# An antibody interface on a DUF2703 protein

This site on a DUF2703 domain-containing protein from Chloroflexota poses a problem of mixed chemistry. Built mostly from loops, it sets aromatic and aliphatic side chains among acids and bases. A binder has to cover nonpolar surface while finding partners for any charges it takes out of water.

All structures and outcomes here come from a structural model, so they are plausible predictions that no experiment has checked.

Target sequence: MEVTMVLTELGKKYHDDIRKLLRESLAEAGLPDQPVEETMIRNDEEALPTKCLGSPTIRIDGFDVEYMEREPDERSAGVRYFNTMAGWKPIPEKGMLVRALQRAKERDQGK

Starting antibody Fv: VH: EVQLQQSGPELEKPGASVKISCKASGYTFTNYMMNWVKQSNGKSLEWIGNINLLKDRISYNQKFKGRATLTVDKSSSTAYMQLKSLTSEDSAVYYCARGNLLRVVLDYWGQGTTLTVSS VL: DIQMTQSPASLSASVGETVTITCRASKNVDIILAWYQQKQGKSPQLLVYNADELAEGVPSRFSGSGSGTQFSLKINSLQPEDFGSYYCQHFGGDTSTFGGGTKLEIK

Numbering is sequential along each chain, and antibody residues are labelled heavy or light. Each trial is compared with the parent sequence, the best design up to that point.

## The heavy chain around target W88 and E66

Trial 1 makes the replacement heavy L101K, and computed binding goes down sharply. The original leucine, in CDR-H3, rests against target W88. The lysine variant cannot be placed reliably, so a penalty for bringing charge to that ring is only an inference.

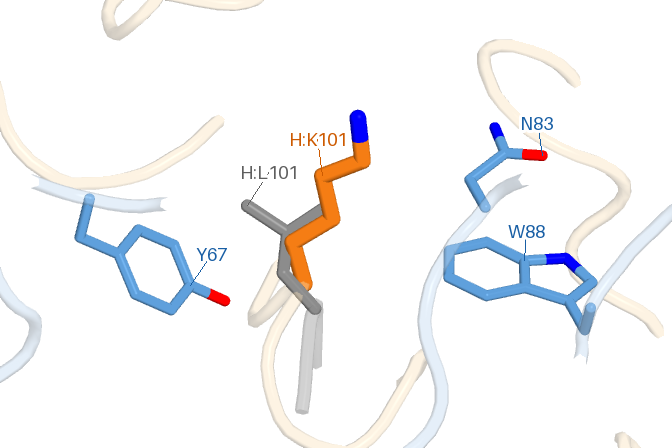
Heavy L101K near target Y67, N83 and W88, with the old side chain gray, the new one orange and target residues blue. The close-ups each come from a single predicted structure, whose polar contacts are dashed; the discussion ignores those that don't recur across predictions.

With heavy K55R/L101D in trial 2, computed binding goes down. In CDR-H2, arginine keeps the salt bridge to target E66 but drops the hydrogen bond to the target N83 backbone. The aspartate still meets target W88, probably less comfortably than leucine, and heavy M33 loses that ring.

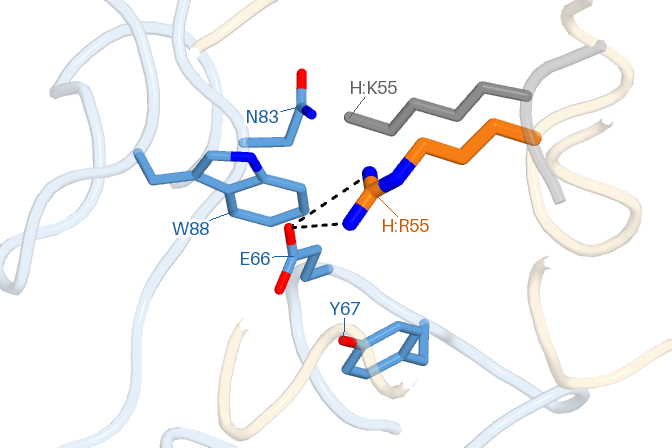
Heavy K55R near target E66, Y67, N83 and W88.

Trial 3 tests heavy L101E alone, and computed binding goes down. Glutamate touches target W88 and hydrogen-bonds to target Y67, but sits near the like charge of target E66. Light D30 also loses its bonds to target K13 and Y14. Heavy position 101 seems to suit neither sign of charge.

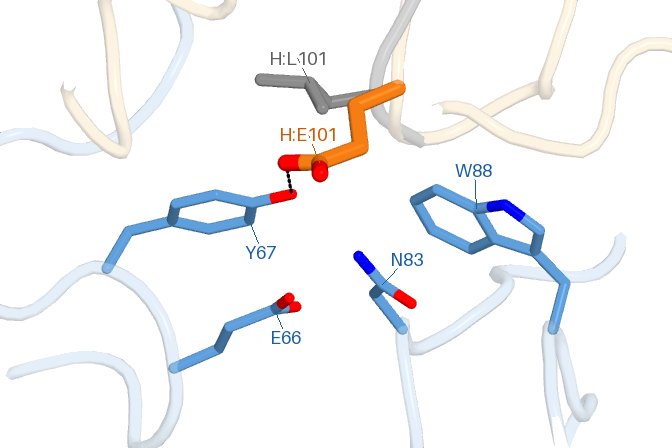
Heavy L101E beside target E66, Y67 and W88.

## The tip of CDR-H3

Trial 4 introduces heavy L102M/V104T, and computed binding goes far down. In the parent sequence, heavy L102 nestles among target L53, P72 and R80 and pairs backbones with target Y81, while heavy V104 touches target Y81 and W88. No dependable pose emerges; methionine's flexibility or threonine's polarity could be responsible.

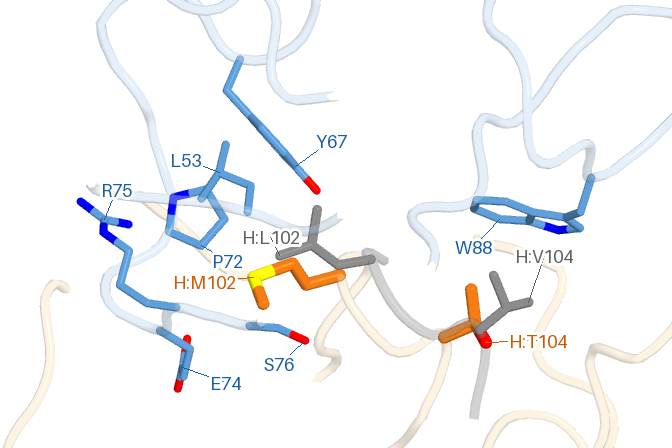
Heavy L102M/V104T with target L53, P72 and W88.

Heavy R103L and light F91Y, in trial 5, send computed binding steeply down. The arginine hydrogen-bonds to target S76 and the target L53 backbone, which a leucine side chain cannot do. Light F91 only grazes target W88. Without a trustworthy structure, the cause stays open.

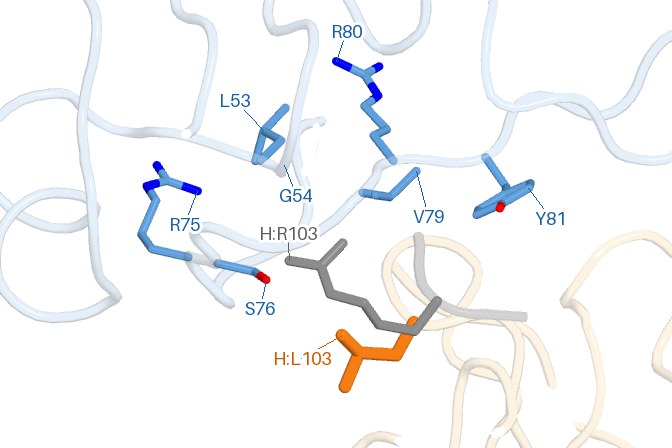
Heavy R103L near target L53, S76 and R80.

## Around target R70 and Y81

Trial 6, heavy N31Y/L54W, leaves computed binding about level. Tyrosine lies against target R70, which asparagine only brushes, and tryptophan takes over leucine's contacts with target Y67 and R70. Heavy R103 gains a salt bridge to target E74 as heavy K55 loses its own to target E66. The rings appear tolerated, but are not carried forward.

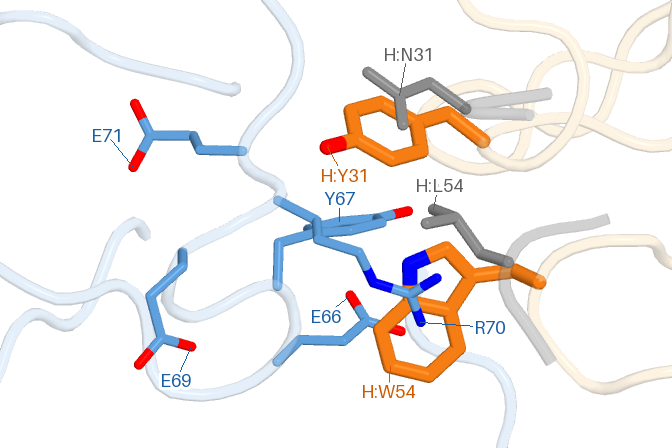
Heavy N31Y/L54W beside target Y67, R70 and E71.

When trial 7 combines heavy L102R with light N50E, computed binding goes down heavily. Charges replace both the leucine beside target L53 and R80 and the asparagine hydrogen-bonded to target Y81. Repulsion from target R80 is conceivable, but the model settles on no pose.

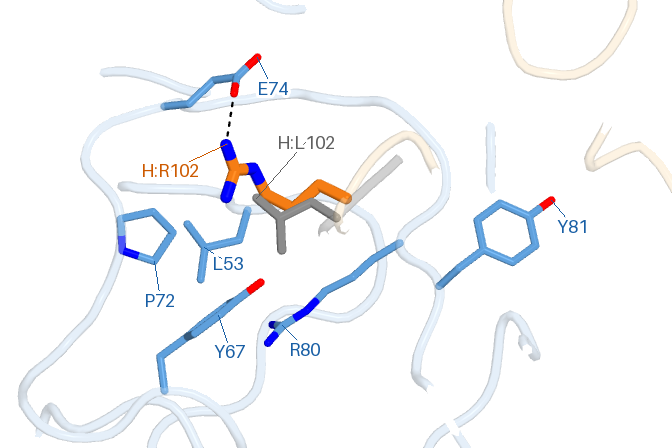
Heavy L102R among target L53, P72 and R80.

Trial 8 pairs heavy L54I with light I32Y, and computed binding goes a long way down. In the parent sequence, heavy L54 contacts target Y67 and R70, and light I32 contacts target Y81. Altered branching or added bulk may spoil the fit, though the variant's placement is too uncertain to tell.

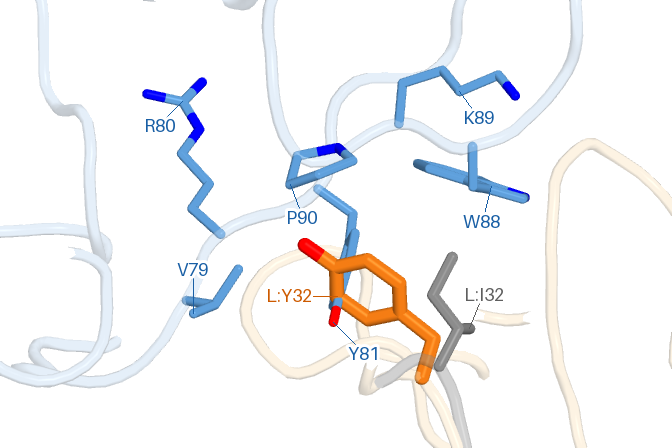
Light I32Y, laid onto the parent sequence's pose, near target V79, Y81 and W88.

Trial 9 pairs heavy L54F with light E53K, and computed binding goes up greatly. Phenylalanine retains target Y67 and R70 and also reaches target E66. In CDR-L2, where glutamate makes little contact, lysine lies along target L10 and G78 and forms a salt bridge with target D44. Heavy T30 and N31 gain hydrogen bonds to target R70, although heavy K55 loses its salt bridge. Better packing and complementary charge may both contribute, and both replacements enter the parent sequence.

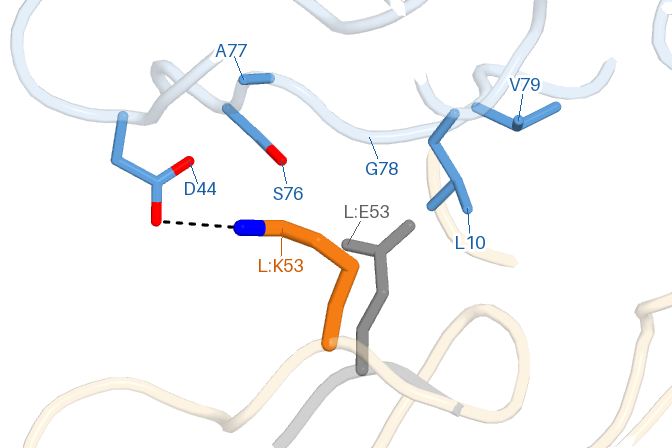
Light E53K near target L10, D44 and G78.

## Around target E74 and E66

With heavy R98F/D107Y in trial 10, computed binding goes down sharply. Tyrosine turns a like-charge approach to target E74 into a hydrogen bond, but phenylalanine gives up arginine's salt bridge to that acid and finds no lasting contact. Heavy Y32 also loses its bond there, and these losses may outweigh the relief.

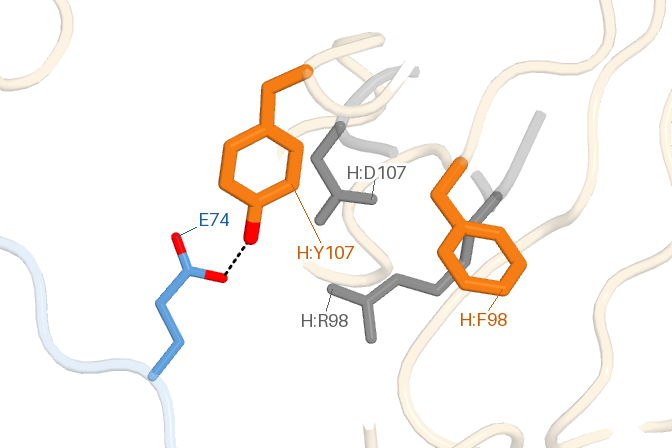
Heavy R98F/D107Y with target E74.

Heavy N100L and light N50K make up trial 11, and computed binding goes far down. Leucine touches target E74 without replacing asparagine's hydrogen bond, plausibly leaving the acid poorly satisfied. Lysine keeps a hydrogen bond to the target V79 backbone but loses the packing against target L10 and V79.

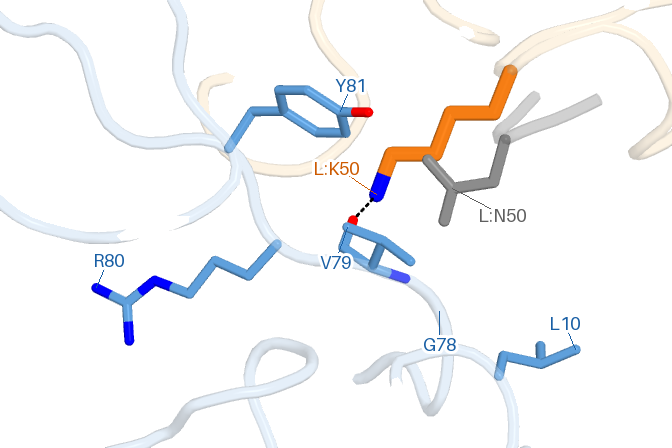
Light N50K near target L10, V79 and Y81.

Trial 12 tests heavy K55Y, and computed binding goes up. In the current parent sequence, lysine hydrogen-bonds to the target N83 backbone and makes no salt bridge. Tyrosine both leans on target E66 and hydrogen-bonds to it, a combination that probably explains the gain. The replacement is carried forward.

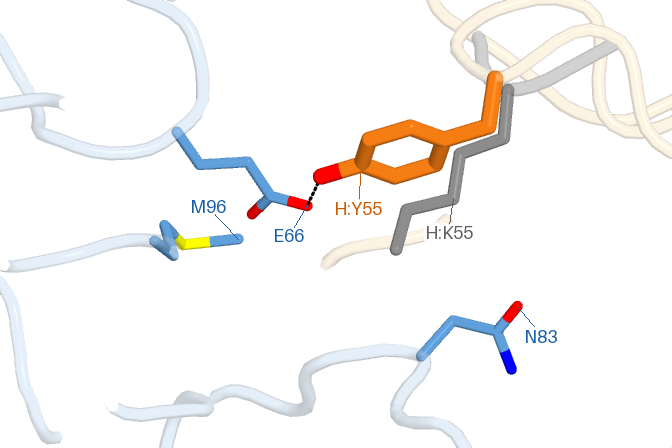
Heavy K55Y beside target E66, N83 and M96.

## CDR-H3 and its neighbouring loops

In trial 13, heavy Y32V/V104W takes computed binding steeply down. The new valine forfeits tyrosine's hydrogen bond to target E74. Tryptophan preserves contact with target Y81 and W88, but the antibody shifts and heavy M33 comes away from target W88, suggesting that the larger side chain is hard to accommodate.

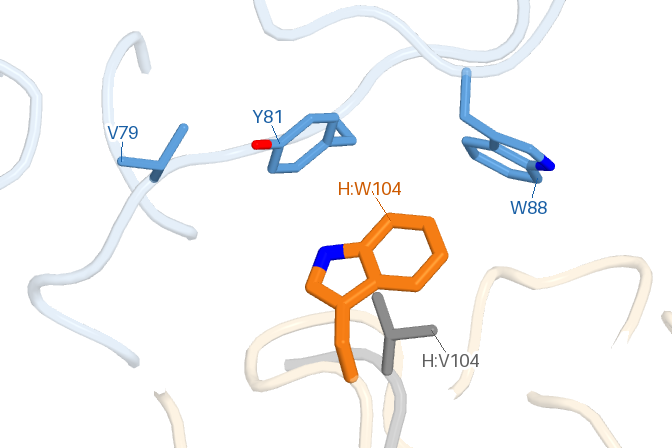
Heavy V104W near target V79, Y81 and W88, with the old binder laid onto the new pose.

After heavy N100H in trial 14, computed binding goes down. Histidine keeps the hydrogen bond to target E74 and adds packing, while heavy L102 loses its contact with that residue. The ring may crowd its neighbour, but the contacts offer no clear explanation.

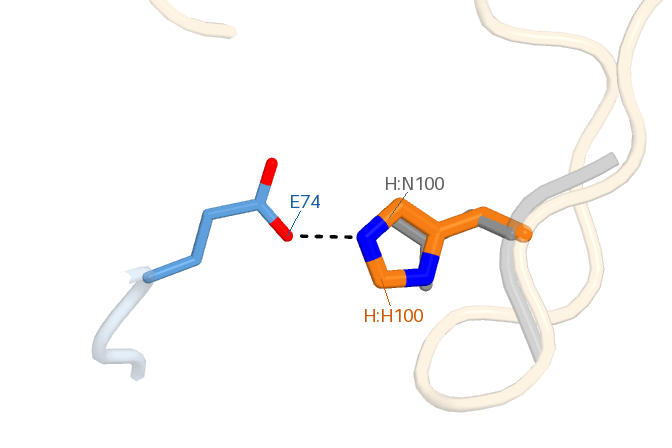
Heavy N100H beside target E74.

Trial 15 makes heavy L101V/R103D, and computed binding goes down by a wide margin. In this parent sequence, heavy L101 only skims the target, and heavy R103 hydrogen-bonds to the target R75 backbone. The variant has no reliable pose; reversing a charge in a loop that faces target E74 is one possible cause.

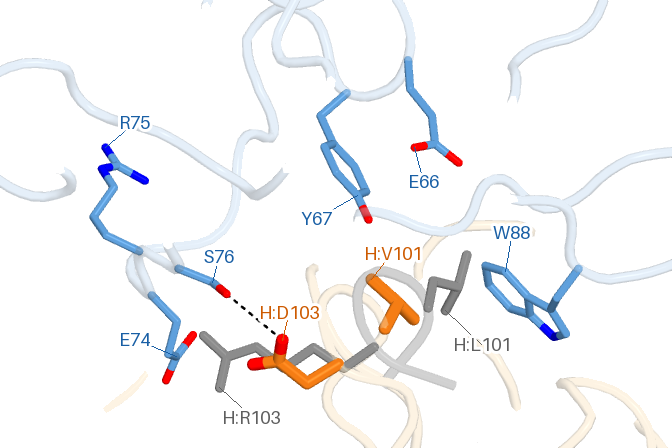
Heavy L101V/R103D with target E74, R75 and W88.

With heavy Y55R/R103N in trial 16, computed binding goes down. The new arginine trades tyrosine's packing and hydrogen bond for a salt bridge to target E66. Asparagine loses the bond to the target R75 backbone and scarcely reaches target V79 and Y81. Either change could account for the decline.

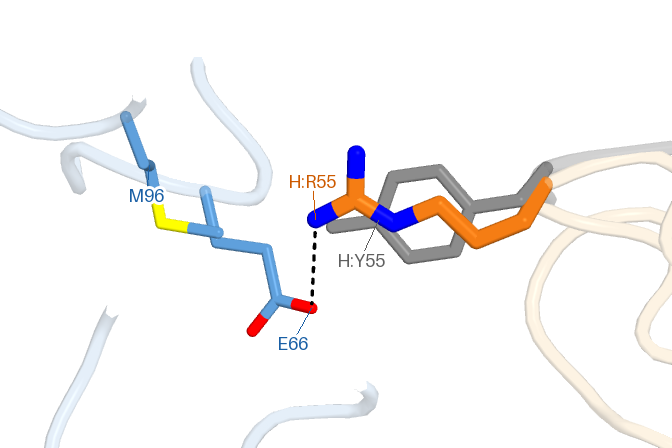
Heavy Y55R near target E66 and M96.

Heavy V104D alone, in trial 17, sends computed binding far down. Valine sits against target Y81 and W88, where a carboxylate would probably shed water with little compensation. The model yields no convincing complex to confirm this.

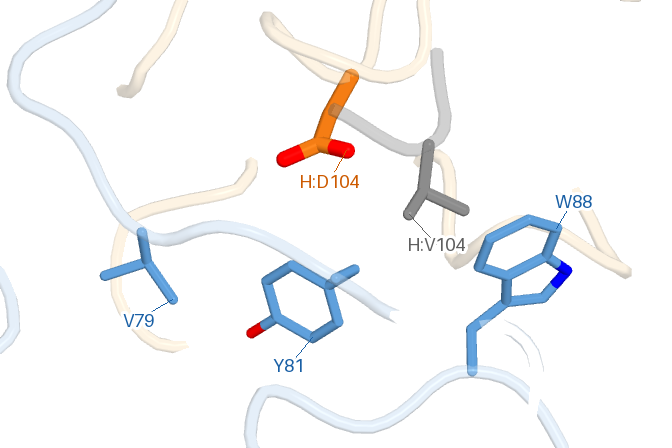
Heavy V104D near target V79, Y81 and W88.

## The light chain around target L10 and V79

Trial 18 introduces light I31Y/T95P, and computed binding goes up. In CDR-L1, tyrosine keeps isoleucine's contacts with target L10 and V79, and its backbone gains a hydrogen bond to target Y81. Light position 95, in CDR-L3, has no persistent contact before or after, so any effect of proline is presumably indirect. Heavy N52 and R57 also gain hydrogen bonds to target N83. Both replacements are kept, their contributions unresolved.

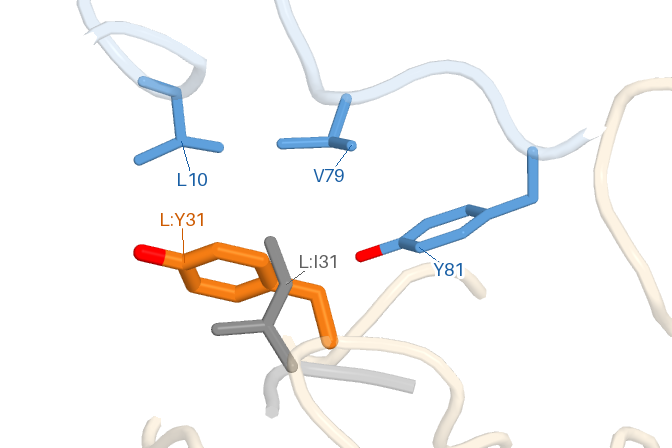
Light I31Y beside target L10, V79 and Y81.

## The whole interface

The best design carries heavy L54F/K55Y and light I31Y/E53K/T95P. Its computed binding is far above that of the start, and its interface is modelled with confidence.

Final sequence: VH: EVQLQQSGPELEKPGASVKISCKASGYTFTNYMMNWVKQSNGKSLEWIGNINLFYDRISYNQKFKGRATLTVDKSSSTAYMQLKSLTSEDSAVYYCARGNLLRVVLDYWGQGTTLTVSS VL: DIQMTQSPASLSASVGETVTITCRASKNVDYILAWYQQKQGKSPQLLVYNADKLAEGVPSRFSGSGSGTQFSLKINSLQPEDFGSYYCQHFGGDPSTFGGGTKLEIK

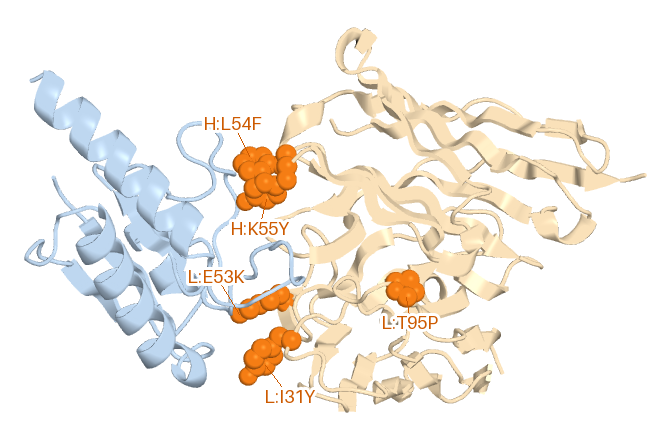
The final complex, with the target pale blue, the binder pale orange and side chains that differ from the start as orange spheres.

The predictions favor a nonpolar centre of moderate size: heavy M33, L101 and V104 against target W88, heavy L102 against target L53 and R80, and light I32 against target Y81.

Around it, they favor tyrosine at heavy 55 for target E66 and asparagine at heavy 100 for target E74, both supported by single replacements. From paired changes only, they also favor phenylalanine at heavy 54 beside target Y67 and R70, lysine at light 53 facing target D44, and tyrosine at light 31 over target L10 and V79, alongside proline at light 95. Light D30 and heavy R57, never varied, supply polar contacts to target K13 and N83 respectively.

The predictions most directly disfavor charge at heavy 101, an acid at heavy 104 and histidine at heavy 100. With less certainty about individual causes, they also argue against enlarging heavy V104 or light I32, replacing heavy L102 or R103, and stripping polar partners from target E74.